Editing an antibody Fv against a PqqD family protein

The target, a PqqD family protein from Ignavibacteriota or possibly one domain of it: MSTFFIPENLAVSDSGFLFLPNTGETFSLNEMGRVIFRMLQQKRSEEEIIAEICSEYQVDRSIVSRDVDDFVSQLKNYSLIKVA

The starting Fv: VH: QVHLVQSGAEVKKPGASVKVSCKASGYTSTFELIHWVRQAPGQRLEWMGWIFIGGDTPRYSQKFQDRVTITRDTSASTAYMELSSLRSEDTAVYYCALADFESPHPDLDIWGQGTMVTVSS VL: DIVMTQSPDSLAVSLGERATINCKSSQNVPDRFNGINLLAWYQQKPGQPPKLLFYWASTRVSGVPDRFSGSGSGTDFTLTISSLQAEDVAVYYCHQNRRSPVTFGGGTKVEIK

The two are predicted to dock like this:
């Protein structure tokens, strides 16, 4: 069970751009990435995010779980979220 | 609809400082990043720095790092750029700019009118 | 820093003819998540601030005439004016917003031959 938090100084646009102030790097999010990131901003657990997506989009849980895991791993790799 | 209005032209002597203001008219502070860009007569656009309002931390071009200070006053909807130890080569038009928060991109679609700063002895 | 190199520095084109402006970056401009080219084009006329023409390399800002097109990806980008008009006389800048310090190209001055 992992708890995540968004770095305090990360700039996030409504249209899905992330701006990392430490490096000055800009990252784009596609539509599903924006959905997942918004739930992370709301401090939802990975399990809650997977459940919500499965419910709303009627997609197999195994597919959603893999995609969410991959996305969260990318965010951690670029220091765009942190593990509490 | 956001408009950026900058302070008027300034004439300065070498060694002085200048502080240019950039006031948002119709500004809602929904977008958090204000850039400063200058242009010497006949020269290219040159990025000086920005301030991320949510983080309250400016970031500067290395060329200007030790002479520029970018700040803002949220209550006045105004950003400032101060350049110290002025030299004749600092003669330029100084622009503030931002990306509209409602835009799908981070690029600069709202620009101030520019402030001419002339440095002469 | 990402260096943006434009060519040519100036370009003289007859009315109605094609103008082509190239921009090359020293590092990849696409973002690492979705590969979106964080490359913009600006037009600047004398005495005016720059005006955003394109974002994402090829997406036209509303109100920009159809004769303008942007293309390219990675490190090589092109702005094309298919049929030059008198009002297109300006300096054109590419700009990367992939990583701070965000940087402009040196500009390309477009004139009527």
């Amino acid at each position: 069970m992992s708890t995540f938090f968004i770095p305090e100084n990360l700039a996030v646009s409504d249209s899905g751009f992330l701006f990392l102030p430490n490096t000055g790097e800009t990252f784009s999010l596609n539509e599903m990435g924006r959905v997942i990131f918004r739930m992370l901003q709301q401090k939802r657990s990975e399990e809650e995010i997977i459940a919500e997506i499965c419910s709303e989009y009627q997609v197999d849980r195994s597919i959603v779980s893999r995609d969410v895991d991959d996305f969260v791993s990318q965010l951690k790799n670029y220091s765009l979220i942190k593990v509490a | 609809q956001v408009h950026l209005v900058q302070s008027g032209a300034e004439v300065k002597k070498p060694g002085a400082s200048v502080k240019v203001s950039c006031k948002a008219s119709g500004y809602t502070s929904t977008f958090e990043l204000i850039h400063w860009v200058r242009q010497a007569p006949g020269q290219r656009l040159e990025w000086m720095g920005w301030i991320f309002i949510g983080g309250d931390t400016p970031r500067y071009s290395q060329k200007f790092q030790d002479r520029v200070t970018i700040t803002r006053d949220t209550s006045a909807s105004t950003a400032y750029m101060e350049l110290s130890s002025l030299r004749s080569e600092d003669t330029a038009v100084y622009y503030c700019a931002l990306a509209d928060f409602e835009s799908p991109h981070p690029d600069l679609d709202i620009w101030g009118q520019g402030t001419m700063v002339t440095v002469s002895s | 820093d990402i260096v943006m190199t434009q060519s040519p520095d100036s370009l003289a084109v007859s009315l109605g003819e094609r103008a082509t402006i190239n921009c090359k970056s020293s590092q990849n401009v696409p973002d690492r998540f979705n590969g979106i080219n964080l490359l913009a084009w600006y037009q600047q006329k004398p005495g005016q601030p720059p005006k955003l023409l394109f974002y994402w390399a090829s997406t036209r800002v509303s109100g920009v005439p159809d004769r303008f097109s942007g293309s390219g990806s990675g490190t090589d980008f092109t702005l094309t004016i298919s049929s030059l008009q008198a009002e297109d006389v300006a300096v054109y800048y590419c700009h990367q917003n992939r990583r701070s310090p965000v940087t402009f190209g040196g500009g390309t001055k477009v004139e009527i031959k």

The site has two parts. Strands and loops running from Ala11 to Asn30 offer backbone for hydrogen bonds, aromatic rings such as Phe17 and Phe19, and the acidic Asp14 and Glu25. Beside them, Phe71, Gln74, Leu75 and Tyr78 form a largely hydrophobic helical patch with the strand residue Phe27.

Antibody residues are always marked VH or VL and are numbered sequentially along each chain, so unmarked residues are the target's. Nothing here comes from an assay: the structures and all effects on binding are model predictions.

1. The variant with isoleucine in place of VH Phe101 and phenylalanine in place of VH Pro104 shows poorer predicted binding. In the starting design, VH Phe101 rests against Ser13, while VH Pro104 grazes Ser15 and Phe17. The variant cannot be placed reliably on the target, so its contacts are unknown. Losing either the aromatic ring or proline's stiffening of CDR-H3 could be responsible.

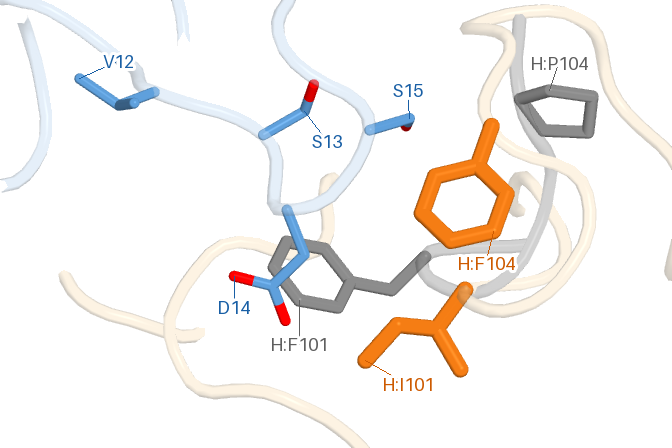
Isoleucine in place of VH Phe101 and phenylalanine in place of VH Pro104 near Val12 to Ser15, with old side chains gray, new ones orange and target residues blue. Here and below, any dashes link polar atoms that lie close in one sampled model; some don't hold up in repeat predictions, and the text doesn't count them.

2. What glycine in place of VH Pro106 and isoleucine in place of VL Arg99 do to predicted binding is reduce it sharply. The proline lay against Phe17 and the arginine against Glu25, and no dependable pose emerges without them. Glycine offers no side chain for packing and may loosen the loop, though the two edits cannot be separated here.

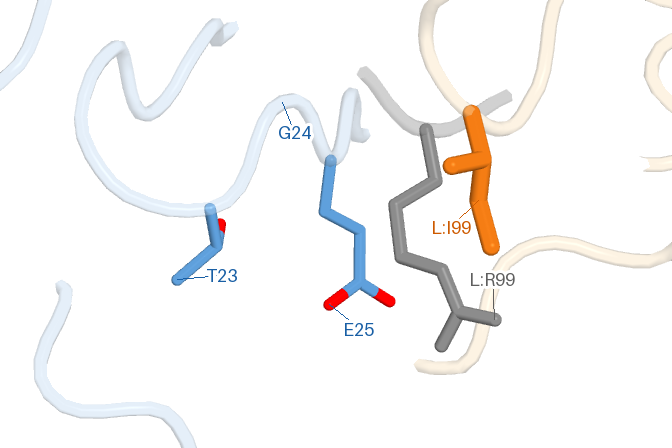
Isoleucine in place of VL Arg99, with Thr23, Gly24 and Glu25.

3. With asparagine in place of VL Asp31 and tyrosine in place of VL Phe33, predicted affinity falls steeply. VL Asp31 hydrogen-bonds to the side chain and backbone of Ser28, and VL Phe33 nestles among Phe27, Leu29, Phe71, Gln74, Leu75, Tyr78 and Leu80. The variant's position is uncertain. A hydroxyl may be costly to bury in that patch, and an amide is a weaker hydrogen-bond acceptor than a carboxylate.

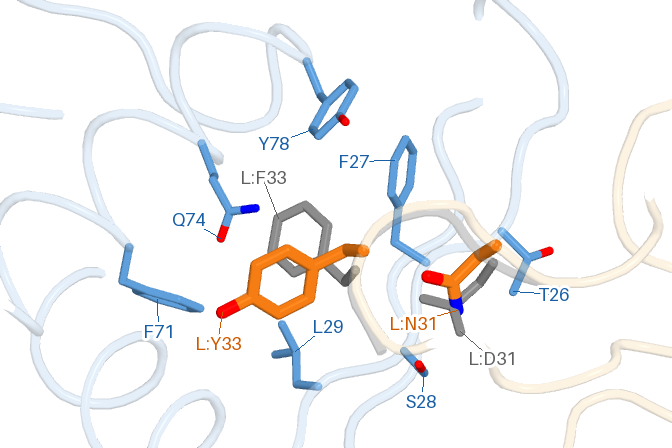
Asparagine in place of VL Asp31 and tyrosine in place of VL Phe33, overlaid on the earlier design's pose near Phe27, Ser28 and Tyr78.

4. The variant with serine in place of VH Phe52 and glutamine in place of VL Phe33 looks, in the model, like a far worse binder than the best design so far. One ring lay on Asn9 and Ala11, and the other filled the helical patch. The model again finds no trustworthy arrangement, plausibly because polar side chains replace neither hydrophobic contact.

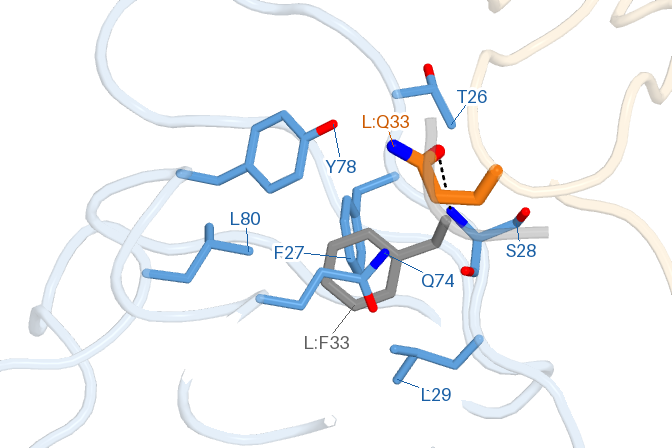
Glutamine in place of VL Phe33, with Phe27, Leu29, Gln74 and Tyr78.

5. What leucine in place of VH Ile34 and aspartate in place of VH Glu102 produce is essentially unaltered predicted binding. VH position 34 makes no lasting contact either way. The shorter acid no longer sits close to the like-charged Asp14, and VL Arg99 gains a salt bridge to Glu25 and a hydrogen bond to the Thr23 backbone. These apparent gains bring no net benefit, and the starting design stays.

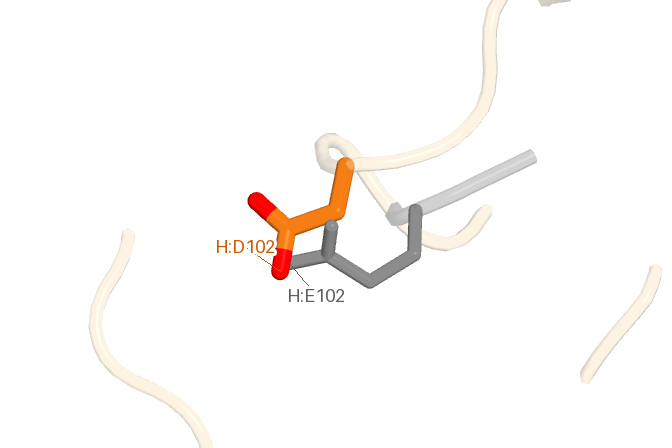
Aspartate in place of VH Glu102, with no target residue near enough to draw.

6. The variant with isoleucine in place of VH Leu33 and threonine in place of VH Pro106 shows about the same predicted binding. Isoleucine keeps the contact with Phe19, and threonine keeps Phe17 while also reaching Phe19, so both rings remain covered. VH Glu32 now meets Ser13 and bonds to the Asp14 backbone, perhaps at the price of bringing two acids together. Neither edit is kept.

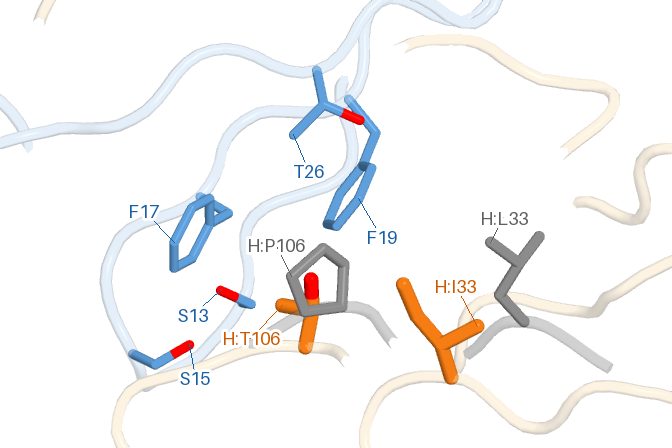
Isoleucine in place of VH Leu33 and threonine in place of VH Pro106, with Phe17, Phe19 and Thr26.

7. What serine in place of VH Gly55 and leucine in place of VH Pro104 do to predicted binding is reduce it. VH position 55 stays off the target, and the leucine only brushes Ser15 and Arg34, where proline brushed Ser15 and Phe17. VH Phe52 even gains Val12 and Ser13, so contacts do not explain the loss. Glycine and proline may matter here for loop shape.

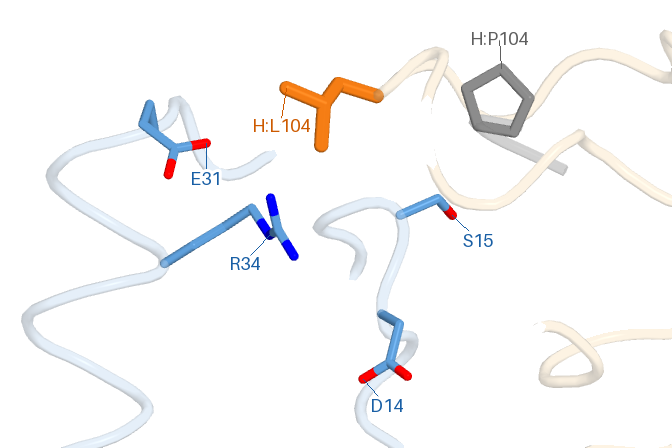
Leucine in place of VH Pro104, with Asp14, Ser15, Glu31 and Arg34.

8. With tyrosine in place of VH His105 and leucine in place of VL Phe33, predicted affinity rises greatly. The tyrosine just grazes Phe17, whereas histidine grazed both it and Ser15. The leucine gives up Leu29 and Leu80 but holds Phe27, Phe71, Gln74, Leu75 and Tyr78, and VL Asn34 trades its hydrogen bonds to Ser28 for simple packing. A smaller hydrophobic side chain may seat more comfortably in the patch, although the tyrosine could also contribute. This becomes the best design so far, and both edits carry forward.

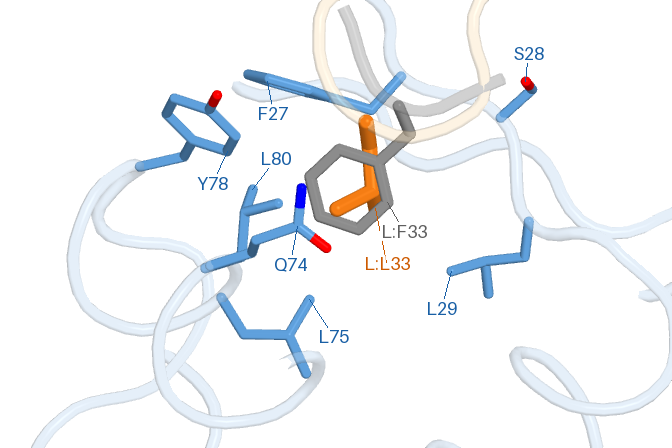
Leucine in place of VL Phe33, with Phe27, Gln74, Leu75 and Tyr78.

9. The variant with phenylalanine in place of VH Trp50, glutamate in place of VL Asp31 and asparagine in place of VL Leu38 looks, by prediction, like a worse binder than the best design so far. The smaller ring still meets Phe19. The longer acid keeps the backbone bond to Ser28 but loses the other hydrogen bond to that residue. Asparagine bonds to Thr26 where leucine packed, and VL Trp56 leaves Phe17. The new polar contact may not repay the lost hydrophobic cover.

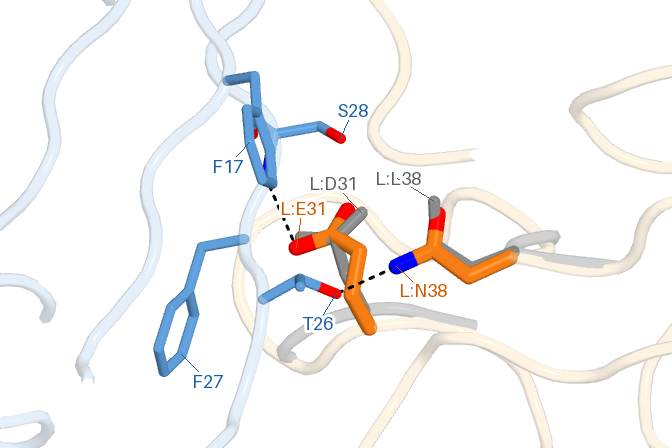
Glutamate in place of VL Asp31 and asparagine in place of VL Leu38, with Phe17, Thr26, Phe27 and Ser28.

10. What histidine in place of VH Pro106 and valine in place of VL Leu33 produce is much weaker predicted binding. The contacts with Phe17 and the helical patch are both at stake, and the model cannot settle on a binding mode. Valine may be too short for the patch, or histidine too bulky beside Phe17.

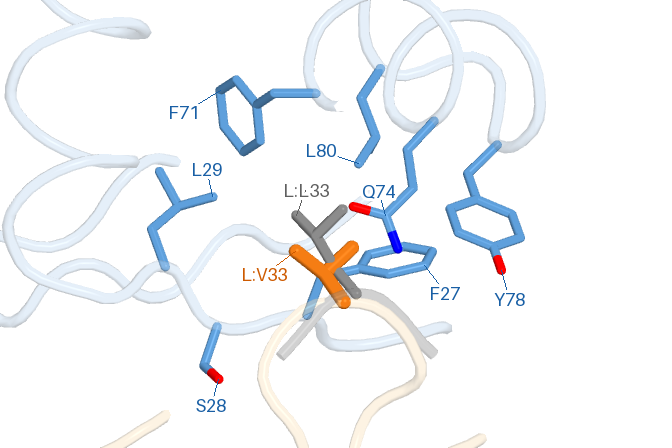
Valine in place of VL Leu33, with Phe27, Phe71, Gln74 and Tyr78.

11. The variant with leucine in place of VL Ile36 and arginine in place of VL Leu38 shows far poorer predicted binding. VL position 36 loses its contact with Ser28. The arginine still lies on Thr26 and adds hydrogen bonds to it and Ser28, but VL Leu33 loses Phe71 and Gln74. The long, charged side chain may be pushing CDR-L1 out of place.

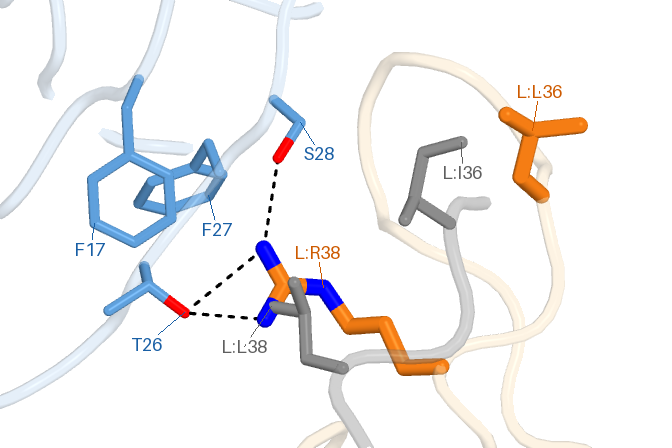
Leucine in place of VL Ile36 and arginine in place of VL Leu38, with Phe17, Thr26 and Ser28.

12. What valine in place of VH Leu33, serine in place of VL Asp31 and lysine in place of VL Arg98 do to predicted binding is reduce it greatly. Valine hardly reaches Phe19, and serine loses the packing and backbone bond to Ser28, though one hydrogen bond survives. Lysine keeps the backbone pairing with Thr26 but drops the salt bridge to Glu25, so positive charge alone seems insufficient. Any of these losses could matter.

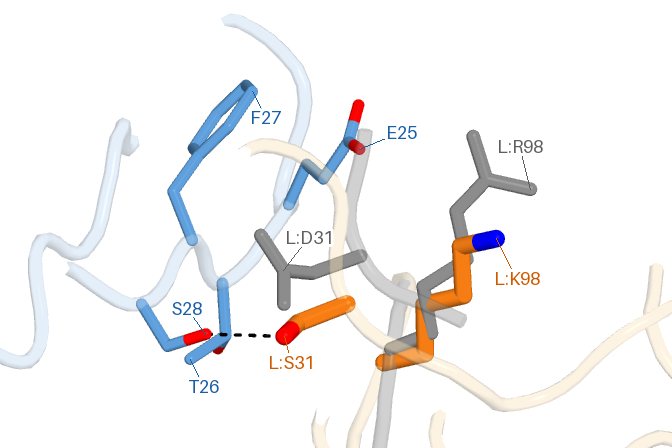
Serine in place of VL Asp31 and lysine in place of VL Arg98, with Glu25 to Ser28.

13. With isoleucine in place of VL Leu33 and leucine in place of VL Arg98, predicted affinity falls a long way. Isoleucine, which branches nearer the backbone, keeps Phe27 and Tyr78 and picks up Leu80, but misses Phe71, Gln74 and Leu75. At VL position 98 the backbone bond to Thr26 again survives while the salt bridge goes. Both changes probably cost something.

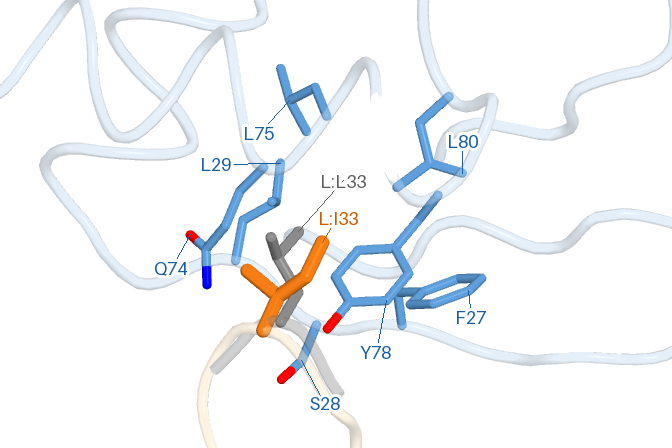
Isoleucine in place of VL Leu33, with Phe27, Leu75, Tyr78 and Leu80.

14. The variant with tryptophan in place of VH Phe31 and aspartate in place of VL Asn34 looks, in the model, like a much worse binder than the best design so far. Tryptophan keeps Ala11 but loses Val12. Aspartate retains Ser28 and Asn30, adding Leu29 and a hydrogen bond to the Asn30 backbone. These contacts hardly explain so large a drop, though partly burying a new charge might.

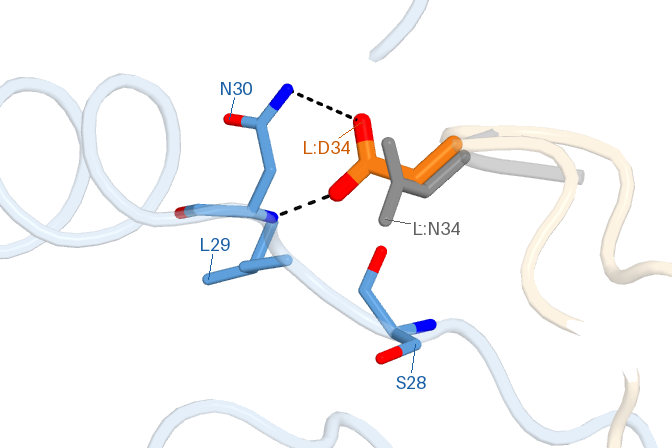
Aspartate in place of VL Asn34, with Ser28, Leu29 and Asn30.

15. What leucine in place of VH Phe52, aspartate in place of VH Glu102 and isoleucine in place of VL Arg99 produce is tighter predicted binding. The leucine only skims Pro21, where the ring covered Ala11 and Pro21, and neither acid holds a steady contact. Isoleucine packs against Glu25 instead of forming a salt bridge, and the neighboring VL Ser100 gains a hydrogen bond to the Gly24 backbone. A better-seated CDR-L3 is one possible explanation, and the result hints that glycine was the problem in variant 2. All three edits join the best design so far.

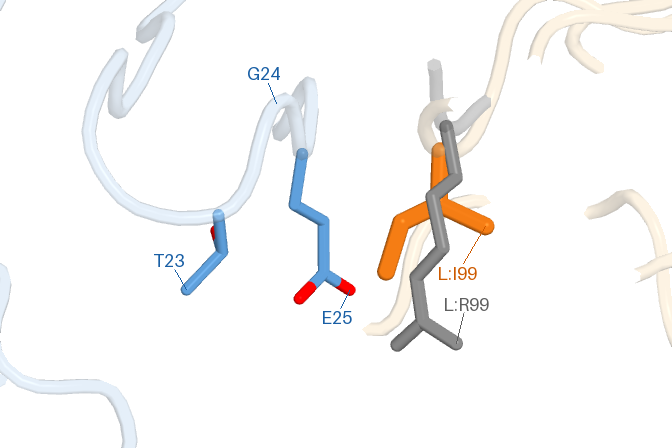
Isoleucine in place of VL Arg99, with Thr23, Gly24 and Glu25.

16. The variant with isoleucine in place of VH Leu108 and leucine in place of VL Ile36 shows better predicted binding. VH position 108 stays clear of the target. VL Leu36 keeps Ser28 and now reaches Phe17, plausibly adding hydrophobic cover. VH Leu52 also settles on Pro21, and VH Asp102 bonds to the Asp14 backbone despite the like charges. Variant 11 had the same VL leucine, which suggests that its arginine caused that loss. Both edits are kept.

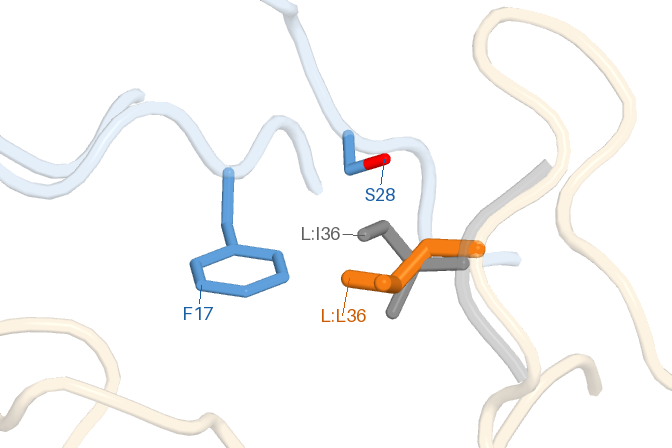
Leucine in place of VL Ile36, with Phe17 and Ser28.

17. What tyrosine in place of VH Phe31, valine in place of VH Pro104 and phenylalanine in place of VL Leu33 do to predicted binding is reduce it. VH Phe31 by now spans Ala11, Val12, Ser13 and Phe19, whereas tyrosine holds only Ala11. Valine grazes Ser15 and Phe17 as proline did, but VH Asp102 loses its bond to Asp14. The restored VL phenylalanine adds Leu29 without rescuing the variant. The lost VH contacts may account for the decline, though no edit is isolated.

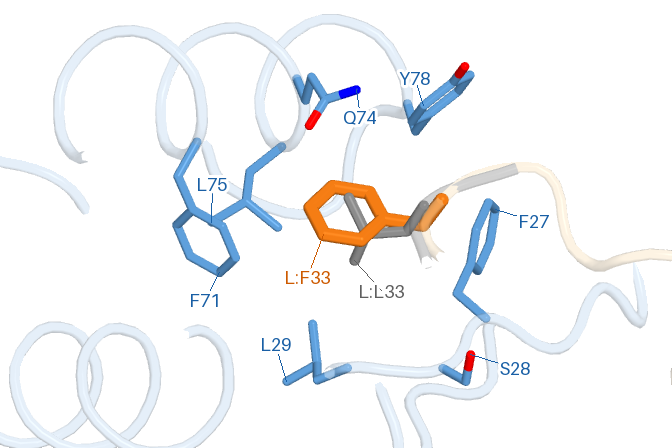
Phenylalanine in place of VL Leu33, with Phe27, Leu29, Phe71, Leu75 and Tyr78.

The best design overall is variant 16, which has a confidently modelled interface and is predicted to bind far better than the start. It carries VH Leu52, Asp102, Tyr105 and Ile108, together with VL Leu33, Leu36 and Ile99.

Its sequence: VH: QVHLVQSGAEVKKPGASVKVSCKASGYTSTFELIHWVRQAPGQRLEWMGWILIGGDTPRYSQKFQDRVTITRDTSASTAYMELSSLRSEDTAVYYCALADFDSPYPDIDIWGQGTMVTVSS VL: DIVMTQSPDSLAVSLGERATINCKSSQNVPDRLNGLNLLAWYQQKPGQPPKLLFYWASTRVSGVPDRFSGSGSGTDFTLTISSLQAEDVAVYYCHQNRISPVTFGGGTKVEIK

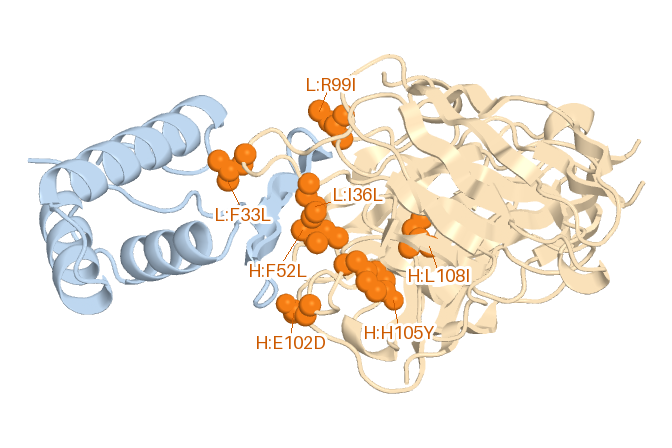
The final complex, with the target pale blue, the Fv pale orange and side chains that differ from the start as orange spheres.

Because the edits come in groups, the lessons for single positions are inferences. At the helical patch, the predictions favor leucine at VL 33, with phenylalanine workable. Along the adjoining strand they favor VL Asp31 and a neutral VL Asn34 at Ser28, VL Leu38 on Thr26, and VL Arg98 pairing with both Glu25 and the Thr26 backbone. VL Arg32 also bridges to Glu25 and VL Ser100 bonds to Gly24, while VL 99 can be hydrophobic.

The target's exposed rings appear to want hydrophobic cover: VL Leu36, VL Trp56 and VH Pro106 on Phe17, and VH Phe31, Leu33, Trp50 and Phe101 on Phe19. The predictions argue against polar or beta-branched residues at VL 33, polar ones at VL 38, larger rings at VH 31, and replacing VH Pro104, VL Asp31 or VL Arg98. They favor keeping a snug hydrophobic fit over trading it for extra hydrogen bonds.